Researcher: A phenylalanine in a loop stands out at this site on TsaE, a tRNA threonylcarbamoyladenosine biosynthesis protein from Clostridia.

The target sequence is: MRTLTLESLTEPRVEALGAHIAGTLFPGAFLALFGGLGAGKTTFTRALAAALGISDAASPTFTIVQEHEGTLPLFHFDAYRLASADELYAIGFDDYLARAGVIIMEWCENVPEALPRERLELHLVGSGMEPRAATLAAYGARYEAILETLEGFPA

The starting minibinder, 66 residues long, is: SEEVRKYKRKVGYYRRQIKINIYFVIRDTRLGAPPEYILILILELIESIIKYLINLIRYIEALRRQ

Backbone model:
Amino acid sequence: MRTLTLESLTEPRVEALGAHIAGTLFPGAFLALFGGLGAGKTTFTRALAAALGISDAASPTFTIVQEHEGTLPLFHFDAYRLASADELYAIGFDDYLARAGVIIMEWCENVPEALPRERLELHLVGSGMEPRAATLAAYGARYEAILETLEGFPA
Amino acid sequence: SEEVRKYKRKVGYYRRQIKINIYFVIRDTRLGAPPEYILILILELIESIIKYLINLIRYIEALRRQ
């Protein structure tokens, strides 16, 4: 596991991070998003989806998973309403893993035991008008390579 | 065809949304959620059923054009 911290992220820089990560994704990639309400997870996700050619990545209040057809299939999970990993599997999480698209999951704190061993984690901190900080944690060699592409990312 | 594949995927997606919505109506009813909240969940279920049927019809029409 390797980590990289990016500080003083404005909204445009969170968007740039999303677009950058999108260019590093591959079939079967898993991205776990962490951070409180208003931390910038939706901003990041929309920018990442836009870079994959997905222009309508709205987050409906009661949907657990959205499917999108971009340059790679994108499966956007929101685990906010889930009480356990069992509920995630009840809605067919195994089928999504088998489809080898890109999975982005928000609110992973609710389903920690369901996260793949190899993954990229994004931890966003900050709220309101204050700058954000982003910590990326890479689990597995493929995701560690993603962090290497970010070593020149403007602070 | 591209159109057939598109609607097949949408049928599958909305079928899963129906399953999800049924699950949460049952769960949150058992947990004693307020009736107005349960109504919102039922409306979401109804919407997913409607979208499933619409895309199923479009899928069948796409097959006939093939």

How do they meet?

Modeller: Every structure and outcome here is a computed prediction, and none comes from an assay. The binder's first helix runs along the target's strand from V65 to H68 and reaches target R81, L82, E87 and I91. Its second helix faces that loop phenylalanine, target F62. Each trial is compared with the parent sequence, the best design so far.

Researcher: What happens with F24L and R27Y together, in the first helix?

Modeller: The pair is predicted to be damaging. In the parent sequence, F24 rests against target I64 and L82, while R27 forms a salt bridge with target E87 and a hydrogen bond to the backbone of target R81. The variant has no reliable placement, so its contacts are unknown, and neither substitution can be blamed alone.

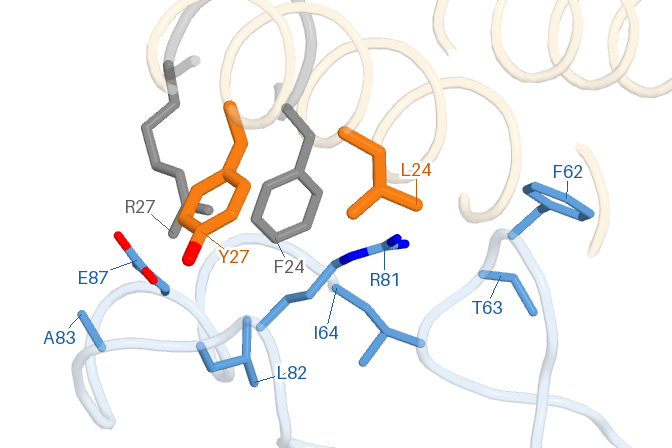
F24L and R27Y near target I64, R81, L82 and E87, with old side chains gray, new ones orange and target residues blue. The close-ups each come from a single predicted structure, whose polar contacts are dashed; the text goes by what most predictions agree on, which may be fewer bonds.

Researcher: And I20V, in the same helix?

Modeller: It is predicted to be tolerated, and the parent sequence stays. Valine is one carbon smaller but still meets target I91. Elsewhere, binder Q17 gains contact with target T63, including a backbone hydrogen bond, while binder I40 and E44 lose target F62.

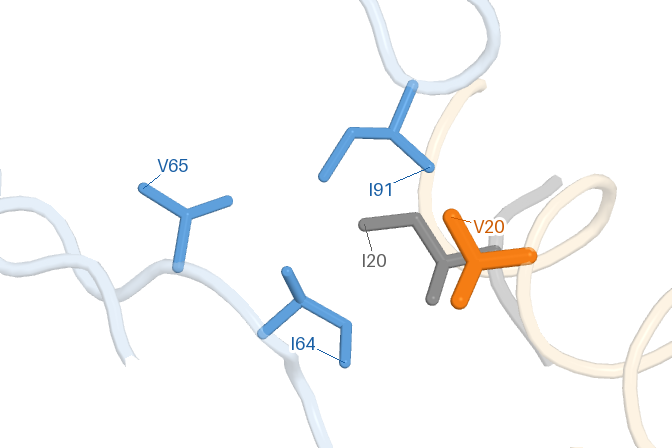
I20V beside target I64, V65 and I91.

Researcher: What about F24Y with R27E?

Modeller: That variant comes out behind in the prediction. It adds a hydroxyl to a ring facing hydrophobic residues and puts a negative charge where arginine pairs with target E87. Either could be unfavorable, but there is no dependable bound structure to show it.

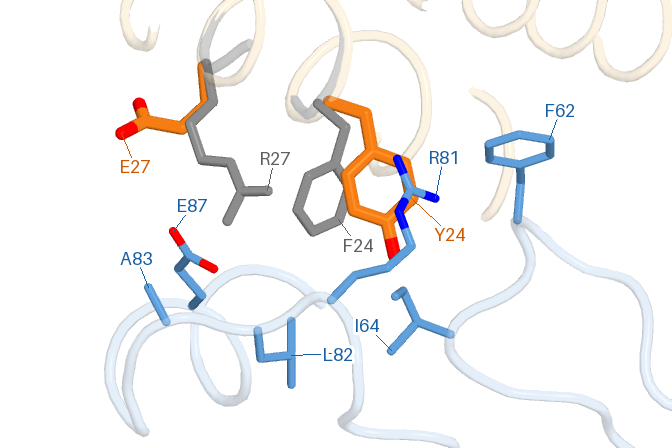
F24Y and R27E laid onto the parent sequence's pose, near target I64, R81, L82 and E87.

Researcher: How does R9F fare, earlier in the first helix?

Modeller: It outperforms in silico by a wide margin and joins the parent sequence. Arginine forms a salt bridge with target E69, whereas phenylalanine lies across target E67, H68 and E69. Broader packing seems to be worth more here than the charge pair. Binder Y23 also gains target A90 and I91, although binder Y13 loses its hydrogen bond to the target V65 backbone and binder R16 loses target Y96.

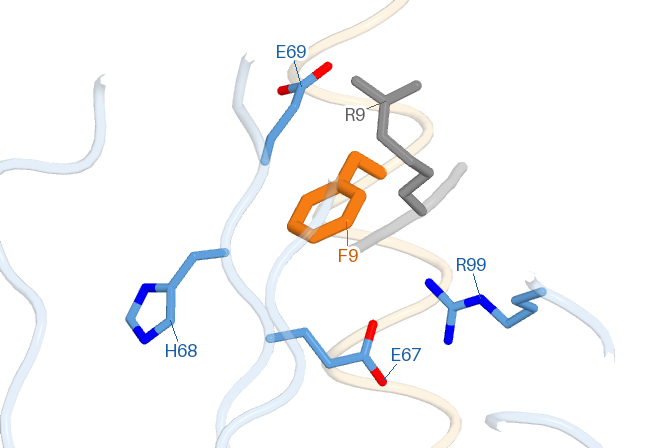
R9F with target E67, H68, E69 and R99.

Researcher: What does F24D do?

Modeller: It is predicted to be severely harmful. The phenylalanine now sits against target I64, R81 and L82, and the aspartate variant cannot be placed with confidence. A short, charged side chain probably suits this largely hydrophobic patch poorly.

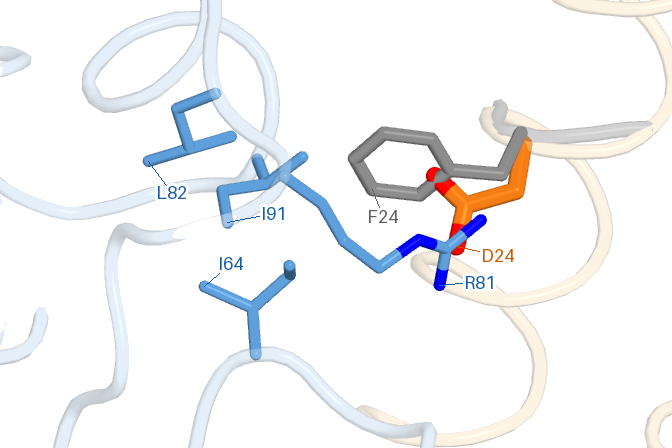
F24D laid onto the parent sequence's pose, near target I64, R81, L82 and I91.

Researcher: And E47I, in the second helix?

Modeller: The substitution is predicted to be harmless, but is not carried forward. Neither side chain makes steady contact with the target, which fits the unchanged result.

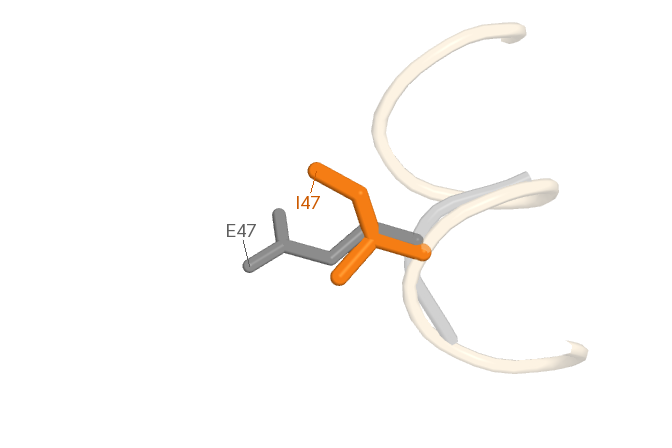
E47I, with no target residue close enough to be drawn.

Researcher: Back in the first helix, what about Q17N?

Modeller: It underperforms in silico. Glutamine hydrogen-bonds to the backbone of target V65, while asparagine only grazes target T63. The amide is the same, but on a side chain one carbon shorter it apparently cannot reach the strand.

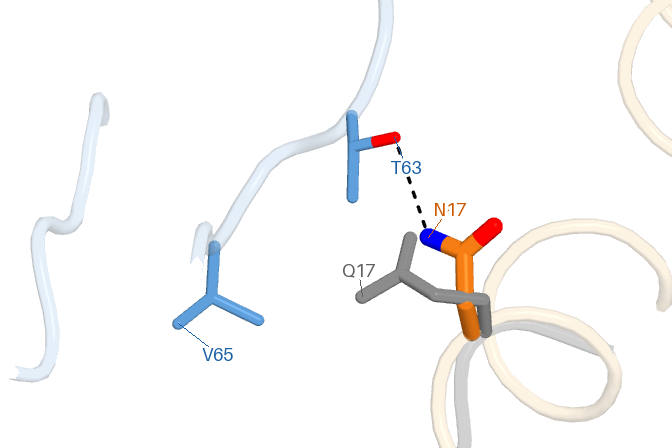
Q17N beside target T63 and V65.

Researcher: What comes of I40F with E44L, both in the second helix?

Modeller: Together they are predicted to be advantageous, and both enter the parent sequence. I40 has no steady target contact at this stage, whereas F40 leans on target F62. L44 meets that same ring, as E44 does. The pair plausibly gives it more hydrophobic surroundings, though this trial cannot divide the credit.

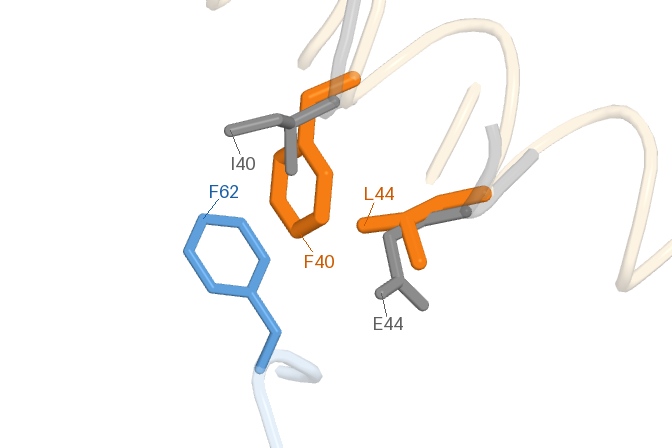
I40F and E44L with target F62.

Researcher: And K6Q with L44V, one in each helix?

Modeller: They come out level in the prediction, so the parent sequence stands. Lysine and glutamine alike only brush target E69. Valine makes fainter contact with target F62 than leucine does, at no evident cost in this combination.

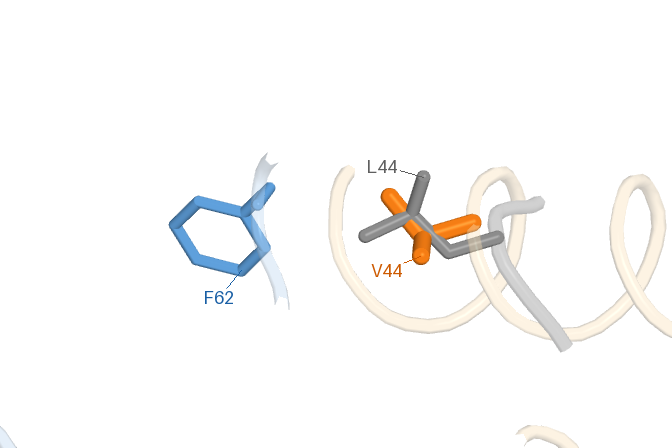
L44V beside target F62.

Researcher: How does R16E do, in the middle of the first helix?

Modeller: It comes out far behind in the prediction. R16 forms a salt bridge with target E67 and lies against target Y96, despite the positive target R99 nearby. The variant yields no trustworthy pose, but glutamate would presumably turn that salt bridge into repulsion.

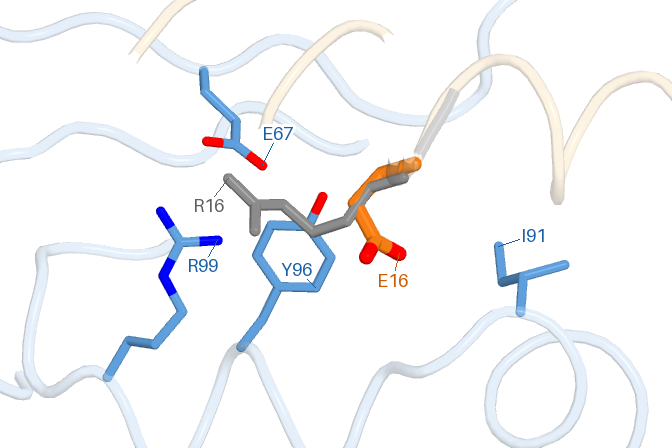
R16E near target E67, I91, Y96 and R99.

Researcher: What if F9R puts the arginine back?

Modeller: The reversal is predicted to be harmful. Arginine keeps only target E69, giving up the ring's contacts with target E67 and H68, and binder Y23 loses target A90. The preference for phenylalanine therefore holds with the altered second helix too.

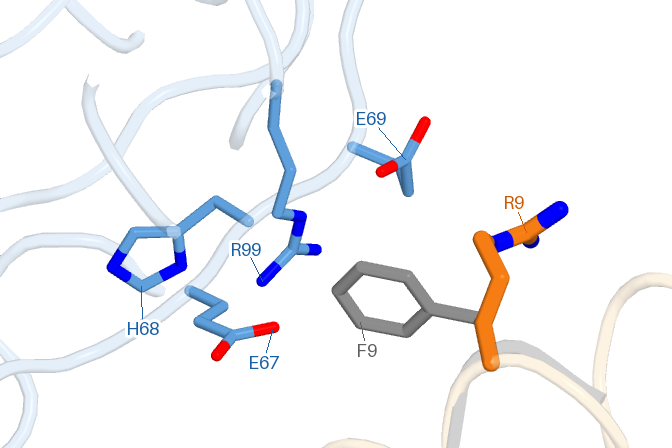
F9R with target E67, H68, E69 and R99.

Researcher: What about F9N together with Q17Y?

Modeller: This pair underperforms badly in silico. N9 only skims target E69 and R99, in place of the ring's broad packing. Y17 touches target T63 but lacks glutamine's hydrogen bonds to that residue and the target V65 backbone. Binder Y23 also loses target A90 and I91. New hydrogen bonds from binder Y13 to target Q66 and binder R16 to target Y96 apparently do not compensate, and each substitution's share is unknown.

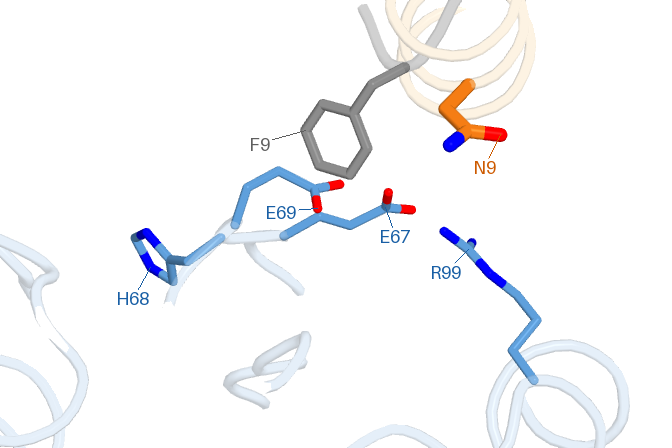
F9N near target E67, H68, E69 and R99.

Researcher: And R5V, near the start of the first helix?

Modeller: It is predicted to be tolerated, leaving the parent sequence as it is. Arginine's contact with target E69 becomes marginal with valine, and binder Y13 gains a hydrogen bond to target Q66. Position 5 looks peripheral.

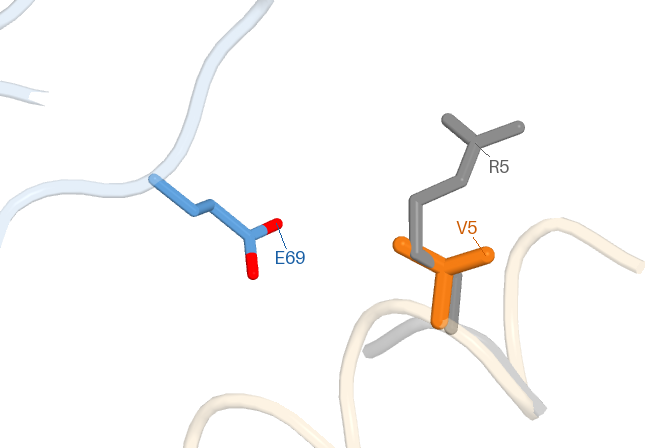
R5V beside target E69.

Researcher: What does Y23I do, further along that helix?

Modeller: It is predicted to be very damaging. Tyrosine covers E87, A90 and I91 on a target helix and hydrogen-bonds to the first of them. The isoleucine variant's placement is uncertain, but a shorter, branched side chain without a hydroxyl is unlikely to do both jobs.

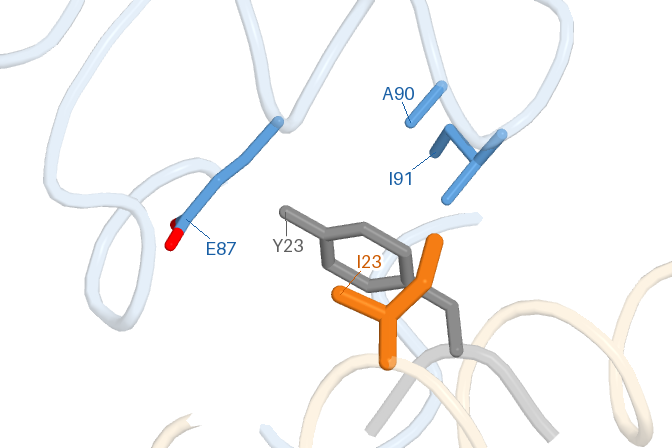
Y23I with target E87, A90 and I91.

Researcher: How about F40H?

Modeller: Histidine comes out behind in the prediction. Phenylalanine rests on target F62, while histidine keeps no consistent target contact. Its smaller, more polar ring seems a poorer partner. Since only one residue changes, this trial suggests that F40 matters in its own right.

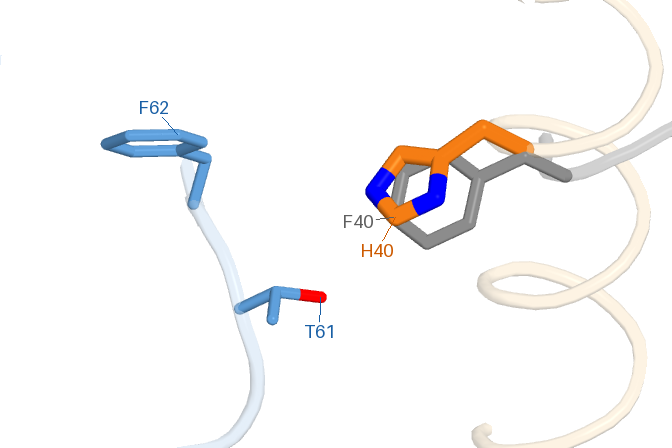
F40H near target T61 and F62.

Researcher: And R5H combined with I20L?

Modeller: The combination is predicted to be strongly harmful. H5 hardly reaches target E69, which R5 lies against. L20 keeps isoleucine's contact with target I91 and adds target T63 and I64, and binder R16 gains a hydrogen bond to target Y96. However, binder F9 loses target H68, and binder Y23 loses target A90 and I91. Leucine's different shape may shift how the helix sits, although the trial does not isolate it.

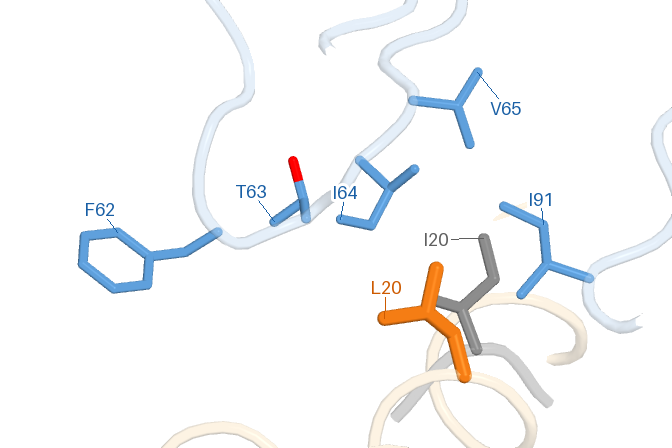
I20L among target F62, T63, I64, V65 and I91.

Researcher: What happens with Y13Q, in the first helix?

Modeller: It is predicted to be helpful and becomes part of the parent sequence. Tyrosine meets target Q66 and E67, while glutamine keeps only the latter. Binder Q17 also loses its hydrogen bond to the target V65 backbone. These contacts do not explain the gain.

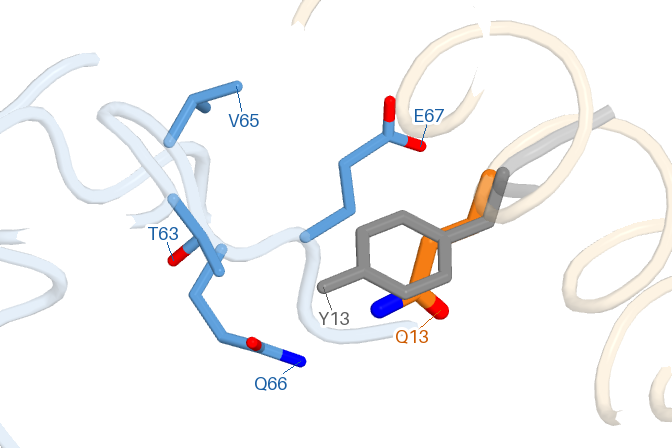
Y13Q beside target T63, V65, Q66 and E67.

Researcher: What about Q17Y on its own?

Modeller: It underperforms in silico. Q17 now sits against target T63 and hydrogen-bonds to its backbone. Tyrosine instead lies on target V65 and E67, bonding to the latter's backbone. With the shorter asparagine also behind, glutamine's reach appears to suit this spot.

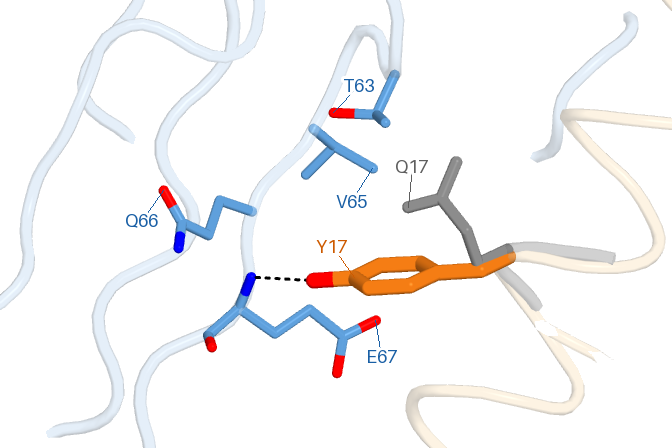
Q17Y with target T63, V65, Q66 and E67.

Researcher: And Q13F?

Modeller: That substitution is predicted to be damaging. Phenylalanine adds target Q66 to glutamine's contact with target E67. Binder Q17 regains its bond to the target V65 backbone and binder K19 meets target I91, while binder R27 loses its packing against target E87. The contacts give no clear cause, but both aromatic residues tried here trail glutamine, so a bulky ring may fit less well.

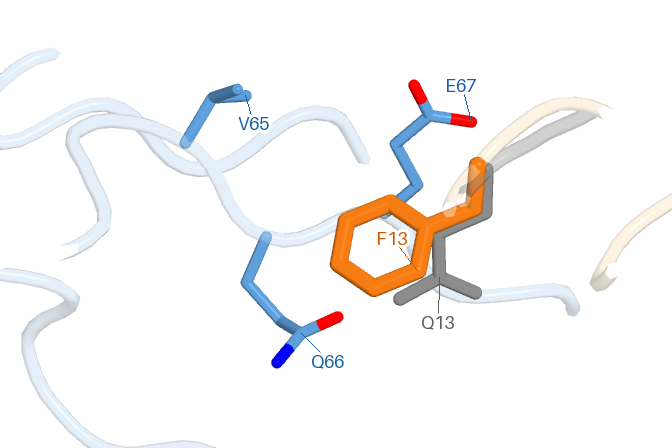
Q13F near target V65, Q66 and E67.

Researcher: Which design is best overall?

Modeller: The one carrying R9F, Y13Q, I40F and E44L, which comes out far ahead of the start in the prediction and has a confidently modelled interface.

Its sequence is: SEEVRKYKFKVGQYRRQIKINIYFVIRDTRLGAPPEYILFLILLLIESIIKYLINLIRYIEALRRQ

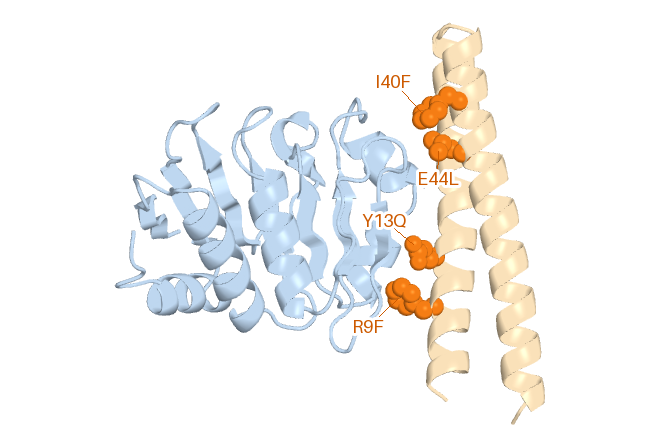
The whole final complex, with the target pale blue, the binder pale orange and the side chains that differ from the start as orange spheres.

Researcher: So what does this target want from a binder?

Modeller: The predictions favor aromatic side chains at well-separated patches. Binder F9 spans target E67 to E69, Y23 covers target E87, A90 and I91, F24 meets target I64, R81 and L82, and F40 joins Y37 against target F62. Between them, binder position 20 suits isoleucine against target I91, with valine tolerated in the starting design.

They also favor arginines facing acidic residues, with binder R16 at target E67 and binder R27 at target E87, though R27 is only varied alongside F24. Binder D28 forms a salt bridge with target R81, but no trial tests it. Glutamine is preferred at binder positions 13 and 17, next to target E67 and T63 respectively. Binder positions 5, 6, 44 and 47 look more permissive.

The predictions argue against acidic residues at binder positions 16 and 24, against replacing the rings at 9, 23 and 40 with smaller or more polar side chains, against shortening Q17, and against aromatic rings at 13 or 17. Extra contact alone does not ensure better predicted binding, so each side chain has to be judged together with the rest of the interface.